Substitutions in a nanobody designed against ribosomal protein uL24

The target is large ribosomal subunit protein uL24: MKSHVKKGDEVEVISGGSKGKRGKVLSVNAKKQQVVVEGARTMKKAIRRSEQNPDGGIVDQDGPIHLSNVKKLG

The starting nanobody, numbered sequentially along its chain, is: QVQLVESGGGSVQAGGSLRLSCAASGRTLSNYAMAWFRQAPGKERENVAVIAWDGIMRYYAESVKGRFTISRDNAKNTVYLQMNSLKPEDTAVYYCAAAKPGGDIPLPENKFQYWGQGTQVTVSS

A model of the two together, with the target as the first chain:
Amino acid sequence: MKSHVKKGDEVEVISGGSKGKRGKVLSVNAKKQQVVVEGARTMKKAIRRSEQNPDGGIVDQDGPIHLSNVKKLG
Amino acid sequence: QVQLVESGGGSVQAGGSLRLSCAASGRTLSNYAMAWFRQAPGKERENVAVIAWDGIMRYYAESVKGRFTISRDNAKNTVYLQMNSLKPEDTAVYYCAAAKPGGDIPLPENKFQYWGQGTQVTVSS
Repeated sequence: MKSHVKKGDEVEVISGGSKGKRGKVLSVNAKKQQVVVEGARTMKKAIRRSEQNPDGGIVDQDGPIHLSNVKKLG
Repeated sequence: QVQLVESGGGSVQAGGSLRLSCAASGRTLSNYAMAWFRQAPGKERENVAVIAWDGIMRYYAESVKGRFTISRDNAKNTVYLQMNSLKPEDTAVYYCAAAKPGGDIPLPENKFQYWGQGTQVTVSS
């Protein structure tokens, strides 16, 4: 499995719901042809209260988008 | 021995921006959660923002959402806080902190084992 981008690359989203956004590649999954781009597909996630995290909270989580939706900048 | 050194603090008028940096040395912290805390005079220290080890998850205190952005560069062992639309109530000493590997975010203050000495941010009206 091959990917035209790697962790740390700056990319632009060229199609899909996140089109036009730019950010740093945070992770690549070449088998699933997916990439996580900082700020491109940001979702809200509720963290449940626990002994380790007694307050819980709402966090921002960047989700995967398809590799075909991004182009490397520079 | 691990050291966290904050920089980028200073004075700015309300509405302005500052970017804080926190450089880590003595240990690579790429698998640690990193956070910014702040303490204003006469107030308890509060969590401002937390970023997961891989940068994918981020937490912000309600008072700073939409204005502050936490980020990290694991290759430089550094974490940043971009502070926009600053208000006088943002005036505080800002501390960088690191929490044990594998912890979810956000985390209570007592889970952070490494702390910087702090950098002063002053926002005048």

Structures and effects on binding are all computed, so they are plausible guesses rather than measurements.

Trial 1 changes the binder's isoleucine 56 to tryosine and aspartate 104 to tyrosine. Ile56, in CDR2, packs against the target's Leu26, Val36 and Asp62 and shares a backbone hydrogen bond with Asp62. Asp104, in CDR3, only brushes the target's Gln52 and Asn53. The pair is predicted to be very harmful, and the variant has no reliable placement on the target. Either ring could be too bulky for its site.

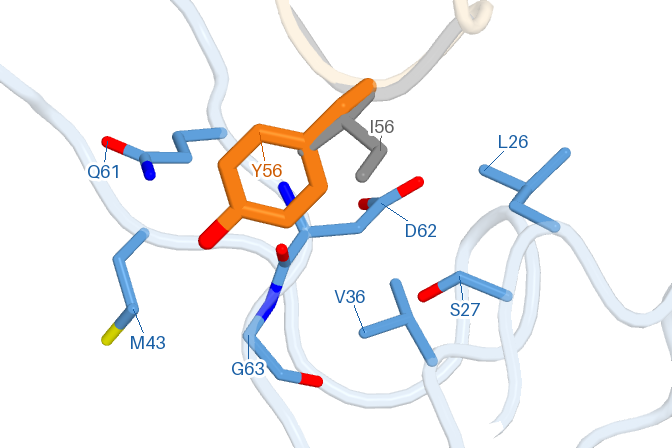
Isoleucine 56 to tyrosine, laid onto the starting pose near target Leu26, Val36 and Asp62, with the old side chain gray, the new one orange and target residues blue. These views use one predicted model apiece and draw its polar contacts as dashes; only those that persist from model to model count as bonds in the text.

Trial 2 changes tyrosine 59 to alanine and aspartate 104 to asparagine. CDR2's Tyr59 rests on the target's Val59, while Asp104 lies at the edge of the interface. Together they are predicted to be harmful. Ala59 still reaches target Val59, and Asn104 grazes target Asn53. A methyl group covers less surface than a ring, which may matter, though so may the lost charge.

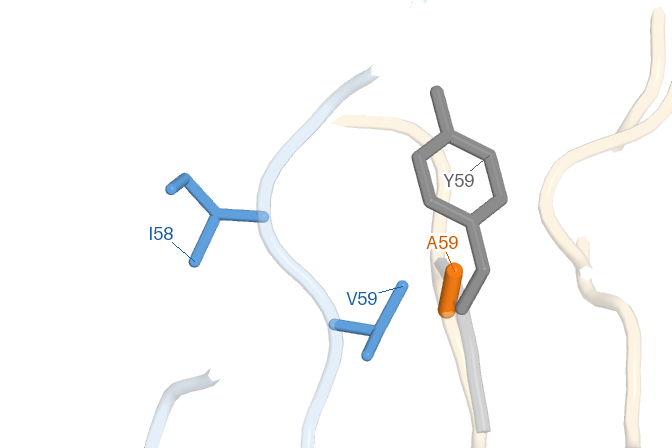
Tyrosine 59 to alanine, beside target Ile58 and Val59.

Trial 3 substitutes two CDR3 neighbors, proline 106 to glycine and leucine 107 to valine. Pro106 lies against the target's Gly56 and hydrogen bonds through its backbone to Asn53, while Leu107 just reaches target Gln52. The prediction is severe harm, with no trustworthy binding mode. Exchanging rigid proline for flexible glycine may loosen the loop, but the valine could also contribute.

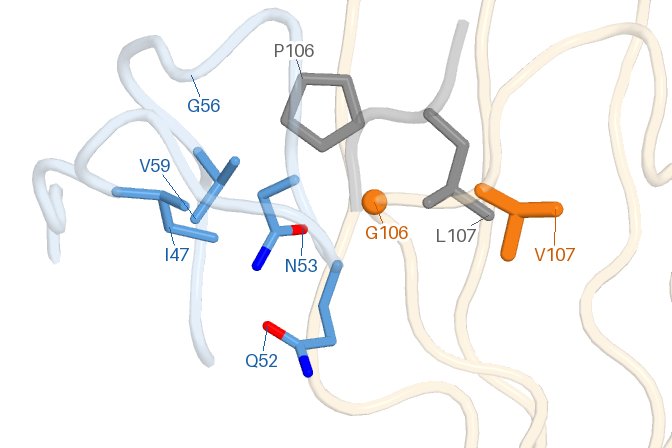
Proline 106 to glycine and leucine 107 to valine, near target Gln52, Asn53 and Gly56.

Trial 4 changes arginine 58 to isoleucine and leucine 107 to glutamate. Unlike the peripheral Leu107, CDR2's Arg58 is firmly engaged, pairing its backbone with the target's Asp60 and forming a salt bridge with Asp62. This combination is also predicted to be very harmful, and the complex becomes uncertain. Isoleucine cannot make the salt bridge, which is a plausible cause, although the added negative charge is another.

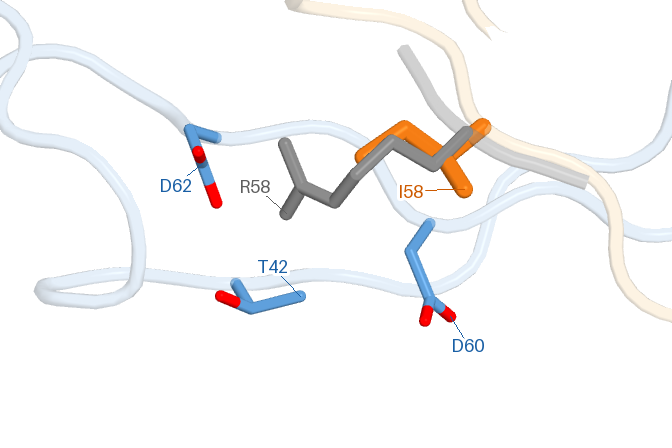
Arginine 58 to isoleucine, laid onto the starting pose by target Thr42, Asp60 and Asp62.

Trial 5 makes a single substitution in CDR2, glycine 55 to glutamine. The glycine makes only glancing contact with the target's Leu26 and Asp62. Replacing it is predicted to do great harm, leaving no dependable pose. Glycine can adopt backbone angles that strain other residues, so it may be needed to shape the turn leading into Ile56.

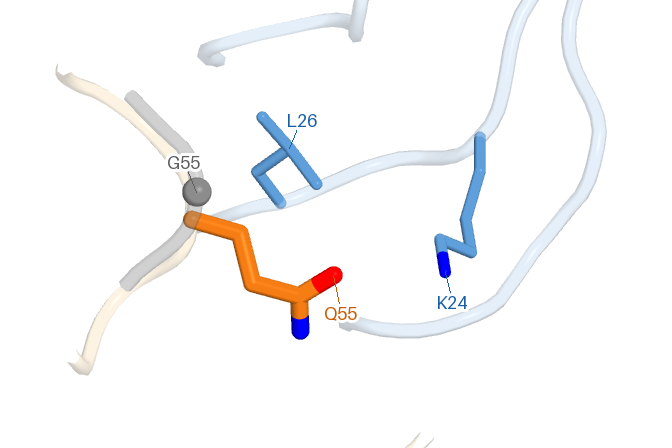
Glycine 55 to glutamine, near target Lys24 and Leu26.

Trial 6 changes glycine 102 to lysine, at a CDR3 position with no consistent contact with the target. This is predicted to be helpful, and the variant replaces the starting design as the parent for subsequent trials. Lys102 finds no lasting partner either, so the contacts do not explain the gain.

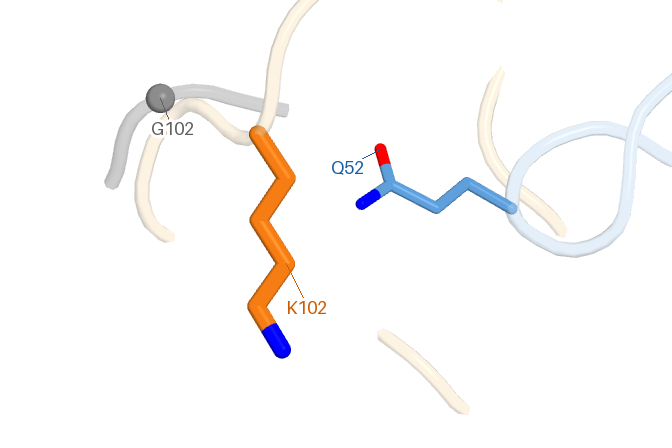
Glycine 102 to lysine, with target Gln52.

Trial 7 changes isoleucine 56 to valine and isoleucine 105 to phenylalanine. In the parent, Ile56 covers the target's Leu26 and Val36, and CDR3's Ile105 lightly touches target Ile47, Asn53 and Val59. The two are predicted to be strongly harmful, and the binder cannot be placed with confidence. Valine may underfill its site, or phenylalanine may crowd CDR3.

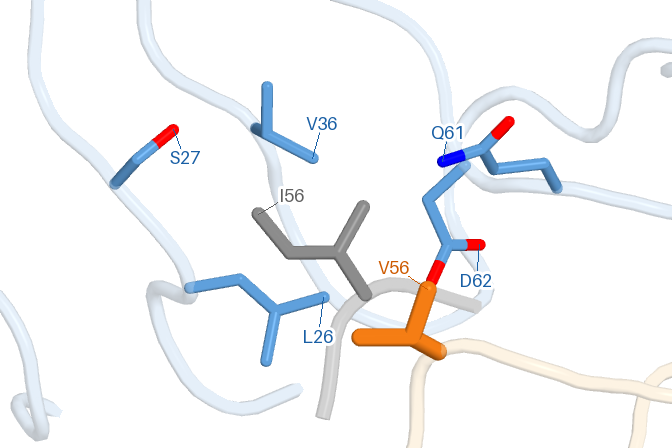
Isoleucine 56 to valine, among target Leu26, Val36 and Asp62.

Trial 8 combines glycine 55 to methionine with isoleucine 56 to valine, altering both the residue that skims target Leu26 and the one seated on Leu26 and Val36. A large harmful effect is predicted. Met55 now lies on Leu26, while Val56 keeps the backbone bond to target Asp62 but packs against Gln61 and Asp62 instead of the hydrophobic pair. The binder's framework Arg72 loses its hydrogen bond to target Lys24, Pro106 and Pro108 lose their packing, and binder Lys65 comes close to the like-charged target Lys44. A local change seems to unsettle the whole interface.

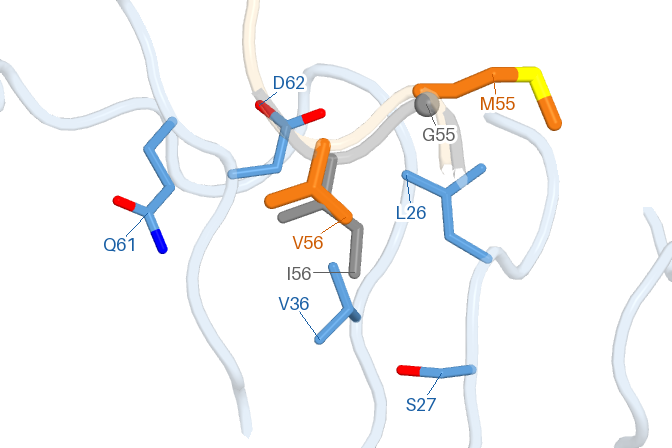
Glycine 55 to methionine and isoleucine 56 to valine, by target Leu26, Val36, Gln61 and Asp62.

Trial 9 changes isoleucine 56 to tyrosine alone, again replacing the side chain that sits on target Leu26 and Val36. It is predicted to be very harmful, and no convincing complex emerges. This substitution could therefore account for trial 1 without the change at 104. The patch apparently suits a compact aliphatic group better than a long ring with a polar tip.

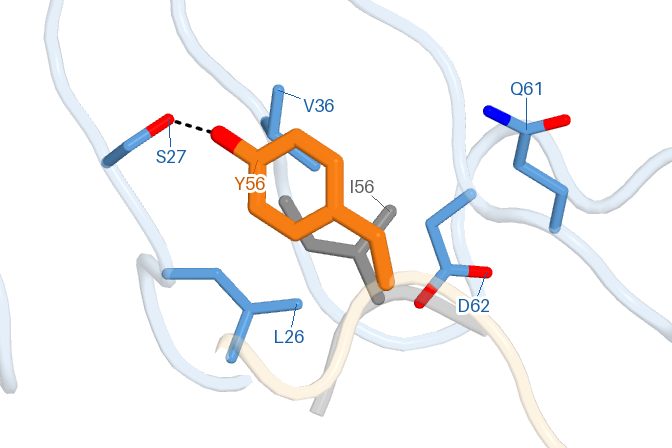
Isoleucine 56 to tyrosine, against target Leu26, Ser27, Val36 and Asp62.

Trial 10 changes glycine 55 to leucine, next to the target's Leu26 and Asp62, which the glycine skims. The predicted harm is again large. Leu55 does pack on Leu26, and binder Asp104 gains a salt bridge to target Lys45, but Arg72 lets go of target Lys24 and Pro106 leaves target Gly56. Since polar and hydrophobic replacements both fare badly, the likely problem is having a side chain here at all.

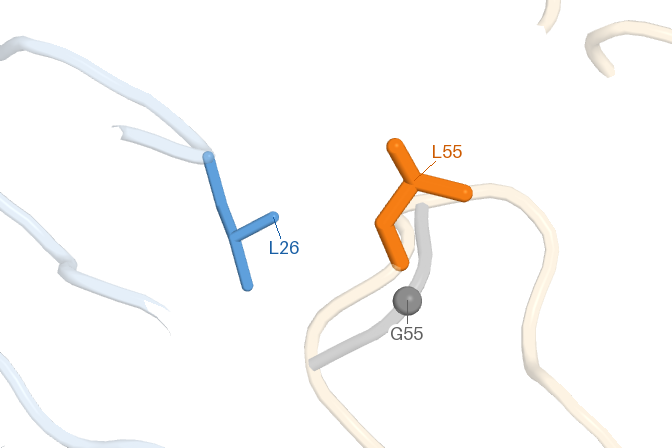
Glycine 55 to leucine, beside target Leu26.

Trial 11 changes methionine 57 to threonine and proline 108 to alanine. CDR2's Met57 lies across the target's Val59 and Gln61, and CDR3's Pro108 leans on target Pro54. The pair is predicted to be helpful and is carried into the new parent. Thr57 keeps the Val59 contact and adds a hydrogen bond to Gln61, while Ala108 only grazes target Asn53 and Pro54. In CDR3, the backbones of Ile105 and Leu107 take over hydrogen bonding to Asn53 from Pro106, which also leaves target Gly56. Binder Lys65 approaches target Lys44. Threonine favors extended backbones and offers both a methyl and a hydroxyl, so it looks well matched to this strand, but the gain cannot be assigned to it alone.

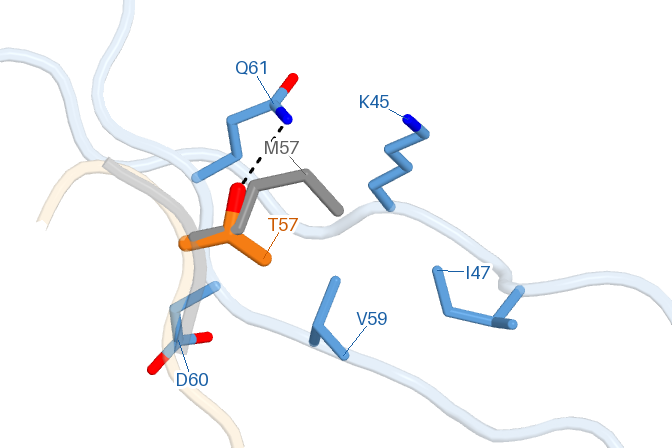
Methionine 57 to threonine, alongside target Val59, Asp60 and Gln61.

Trial 12 changes alanine 99 to glycine near the base of CDR3, where the alanine has no regular contact with the target. The substitution is predicted to be harmless but no improvement, so the parent stays. Gly99 makes no steady contact either, and the methyl group seems dispensable.

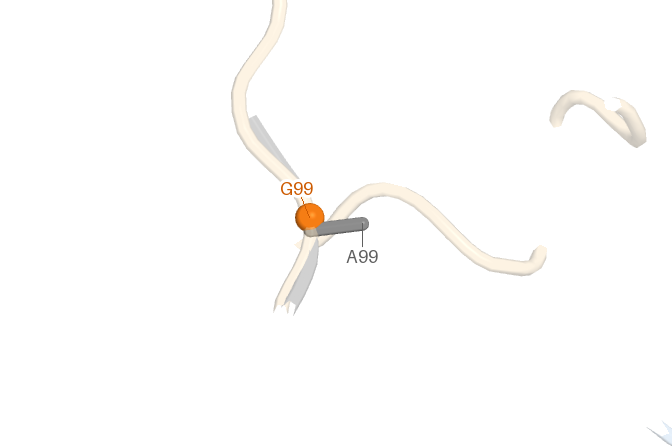
Alanine 99 to glycine, with no target residue close enough to draw.

Trial 13 pairs alanine 99 to glycine with alanine 108 to proline, the residue originally there. Ala99 is away from the target, and Ala108 sits loosely by target Asn53 and Pro54. This is predicted to be helpful, and both substitutions enter the parent. Pro108 packs on Asn53, and binder Asp104 gains a backbone hydrogen bond to target Gln52. Because Gly99 alone made little difference, the proline probably supplies the benefit by stiffening the loop, though the two may cooperate. That also hints that Thr57 was the useful part of trial 11.

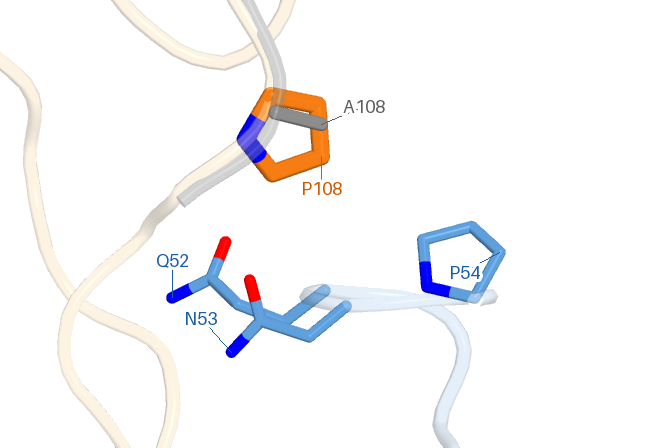
Alanine 108 to proline, near target Gln52, Asn53 and Pro54.

Trial 14 changes leucine 107 to phenylalanine. In this parent, Leu107 both packs on the target's Asn53 and hydrogen bonds to it through the backbone. The ring is predicted to be harmful. Phe107 retains those interactions and extends to target Ile47, Gly56, Gly57 and Val59, but binder Lys102 loses the packing it had acquired on target Gln52, and Pro108 comes off Asn53. The larger side chain apparently gains its contacts at its neighbors' expense.

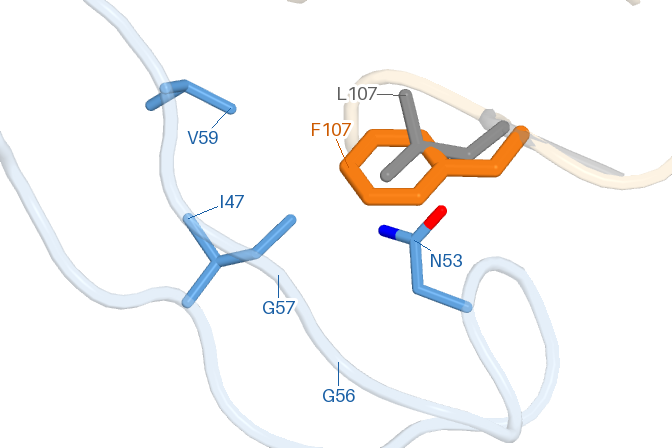
Leucine 107 to phenylalanine, among target Ile47, Asn53, Gly56, Gly57 and Val59.

Trial 15 changes arginine 58 to valine and lysine 102 to glycine. Arg58 bonds to the target's Asp60 and Asp62, and Lys102 rests against target Gln52. Losing both is predicted to be very harmful. Val58 preserves the backbone pairing with Asp60 but has no salt bridge, and Gly102 falls out of contact. Both losses probably count, as the second reverses the helpful substitution of trial 6.

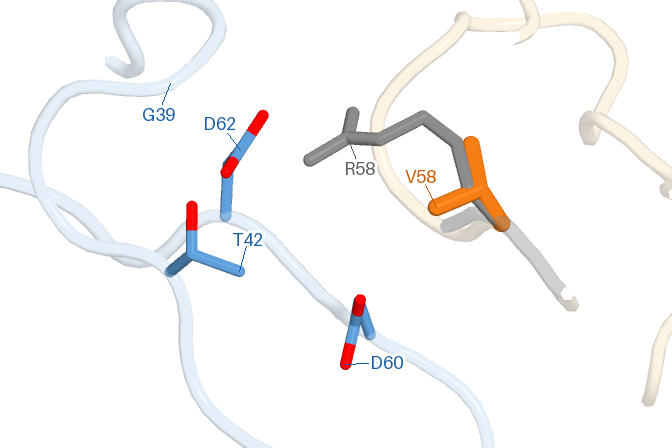
Arginine 58 to valine, by target Thr42, Asp60 and Asp62.

Trial 16 changes glycine 55 to aspartate and isoleucine 56 to asparagine, at the turn that meets the target's Leu26, Val36 and Asp62. The result is predicted to be strongly harmful. New polar interactions do appear: Asp55 forms a salt bridge with target Lys24, Arg58 forms one with target Glu38, and Asn56 hydrogen bonds to the Asp62 backbone. However, the hydrophobic packing at 56 disappears, and binder Lys102, Asp104 and Pro106 lose packing too. Exposed salt bridges seem a poor exchange for the original fit.

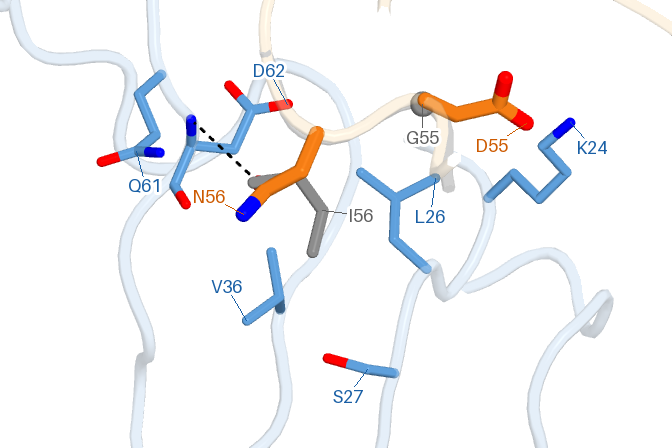
Glycine 55 to aspartate and isoleucine 56 to asparagine, near target Lys24, Leu26, Val36 and Asp62.

Trial 17 changes isoleucine 56 to valine and isoleucine 105 to asparagine. Ile56 covers the target's Leu26 and Val36, while the Ile105 backbone bonds to target Asn53. Severe harm is predicted, and the binding mode is left unresolved. Every variant carrying Val56 has fared badly, suggesting that even the loss of one carbon matters, although each had a second substitution.

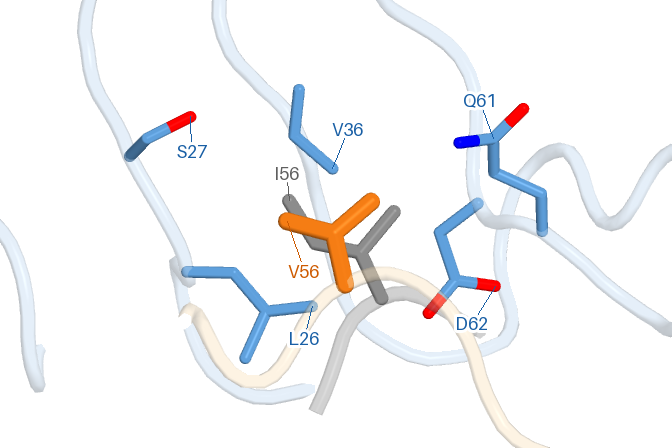
Isoleucine 56 to valine, with target Leu26, Val36, Gln61 and Asp62.

Trial 18 combines glycine 55 to leucine with leucine 107 to lysine. Gly55 sits just off the target's Leu26 and Asp62, and Leu107 holds target Asn53. These are predicted to be very harmful, with no credible arrangement of the two proteins. Leu55 was damaging enough alone that little can be inferred about the lysine.

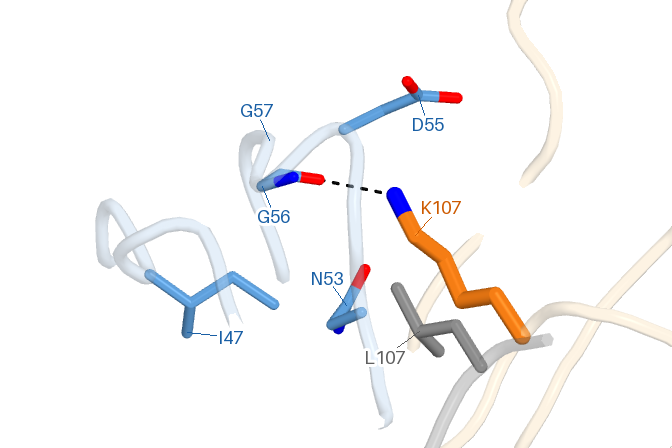
Leucine 107 to lysine, near target Ile47, Asn53 and Gly56.

Trial 19 changes aspartate 54 to leucine and arginine 58 to lysine. CDR2's Asp54 is at the fringe of the target's Leu26, and Arg58 engages target Asp60 and Asp62. The predicted effect is strongly harmful. The binder shifts, neither new residue keeps a stable contact, and Lys102 comes away from target Gln52. Lysine's charge may not replace arginine's broader hydrogen-bonding group, or Leu54 may disturb the turn.

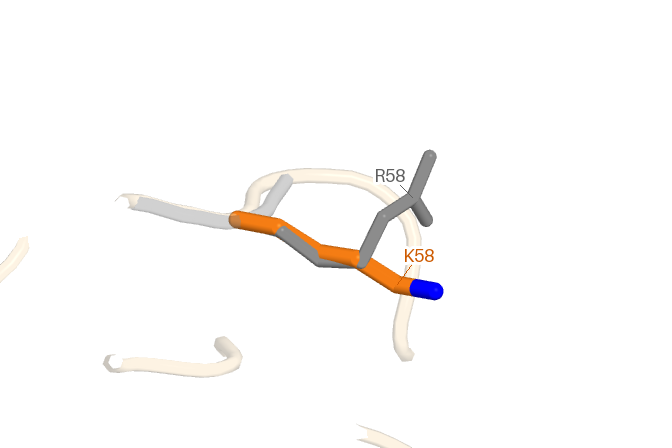
Arginine 58 to lysine, with the parent laid onto the new pose and no target residue close enough to draw.

The best design is that of trial 13, which carries methionine 57 to threonine, alanine 99 to glycine and glycine 102 to lysine. It has a confidently modelled interface and is predicted to be far better than the start. Its sequence is: QVQLVESGGGSVQAGGSLRLSCAASGRTLSNYAMAWFRQAPGKERENVAVIAWDGITRYYAESVKGRFTISRDNAKNTVYLQMNSLKPEDTAVYYCAAGKPKGDIPLPENKFQYWGQGTQVTVSS

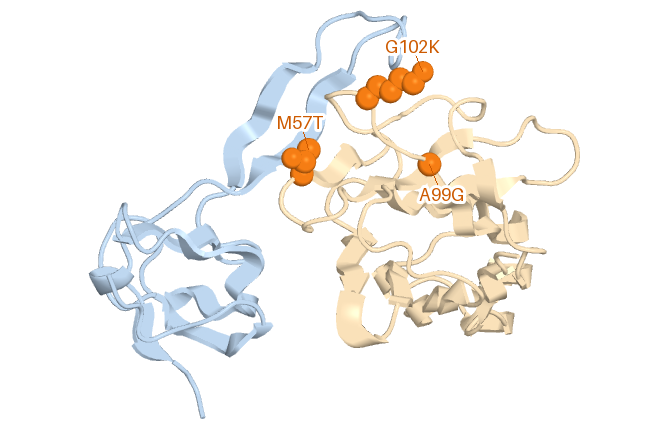
The whole final complex, with the target pale blue, the binder pale orange and side chains that differ from the start as orange spheres.

The predictions favor a binder that grips uL24 in two places. First, CDR2 pairs its backbone with the target strand at Asp60 and Asp62. This suits glycine at binder position 55, isoleucine at 56 over target Leu26 and Val36, and arginine at 58 for the salt bridge to Asp62. The small polar Thr57 reaches target Gln61, Tyr59 covers target Val59, and framework Arg72 adds a hydrogen bond to target Lys24. The support for 57, 58 and 59 comes only from paired substitutions.

Second, CDR3 holds the target loop at Gln52 and Asn53, through backbone hydrogen bonds from binder residues 104, 105 and 107. Here the predictions favor lysine at 102, leucine at 107 and proline at 108, and probably at 106, while 99 accepts alanine or glycine. They argue against a side chain at 55, an aromatic ring at 56 or 107, and probably shortening Ile56 or replacing Arg58. They give no reason to pursue an extra contact that displaces those already holding these two sites.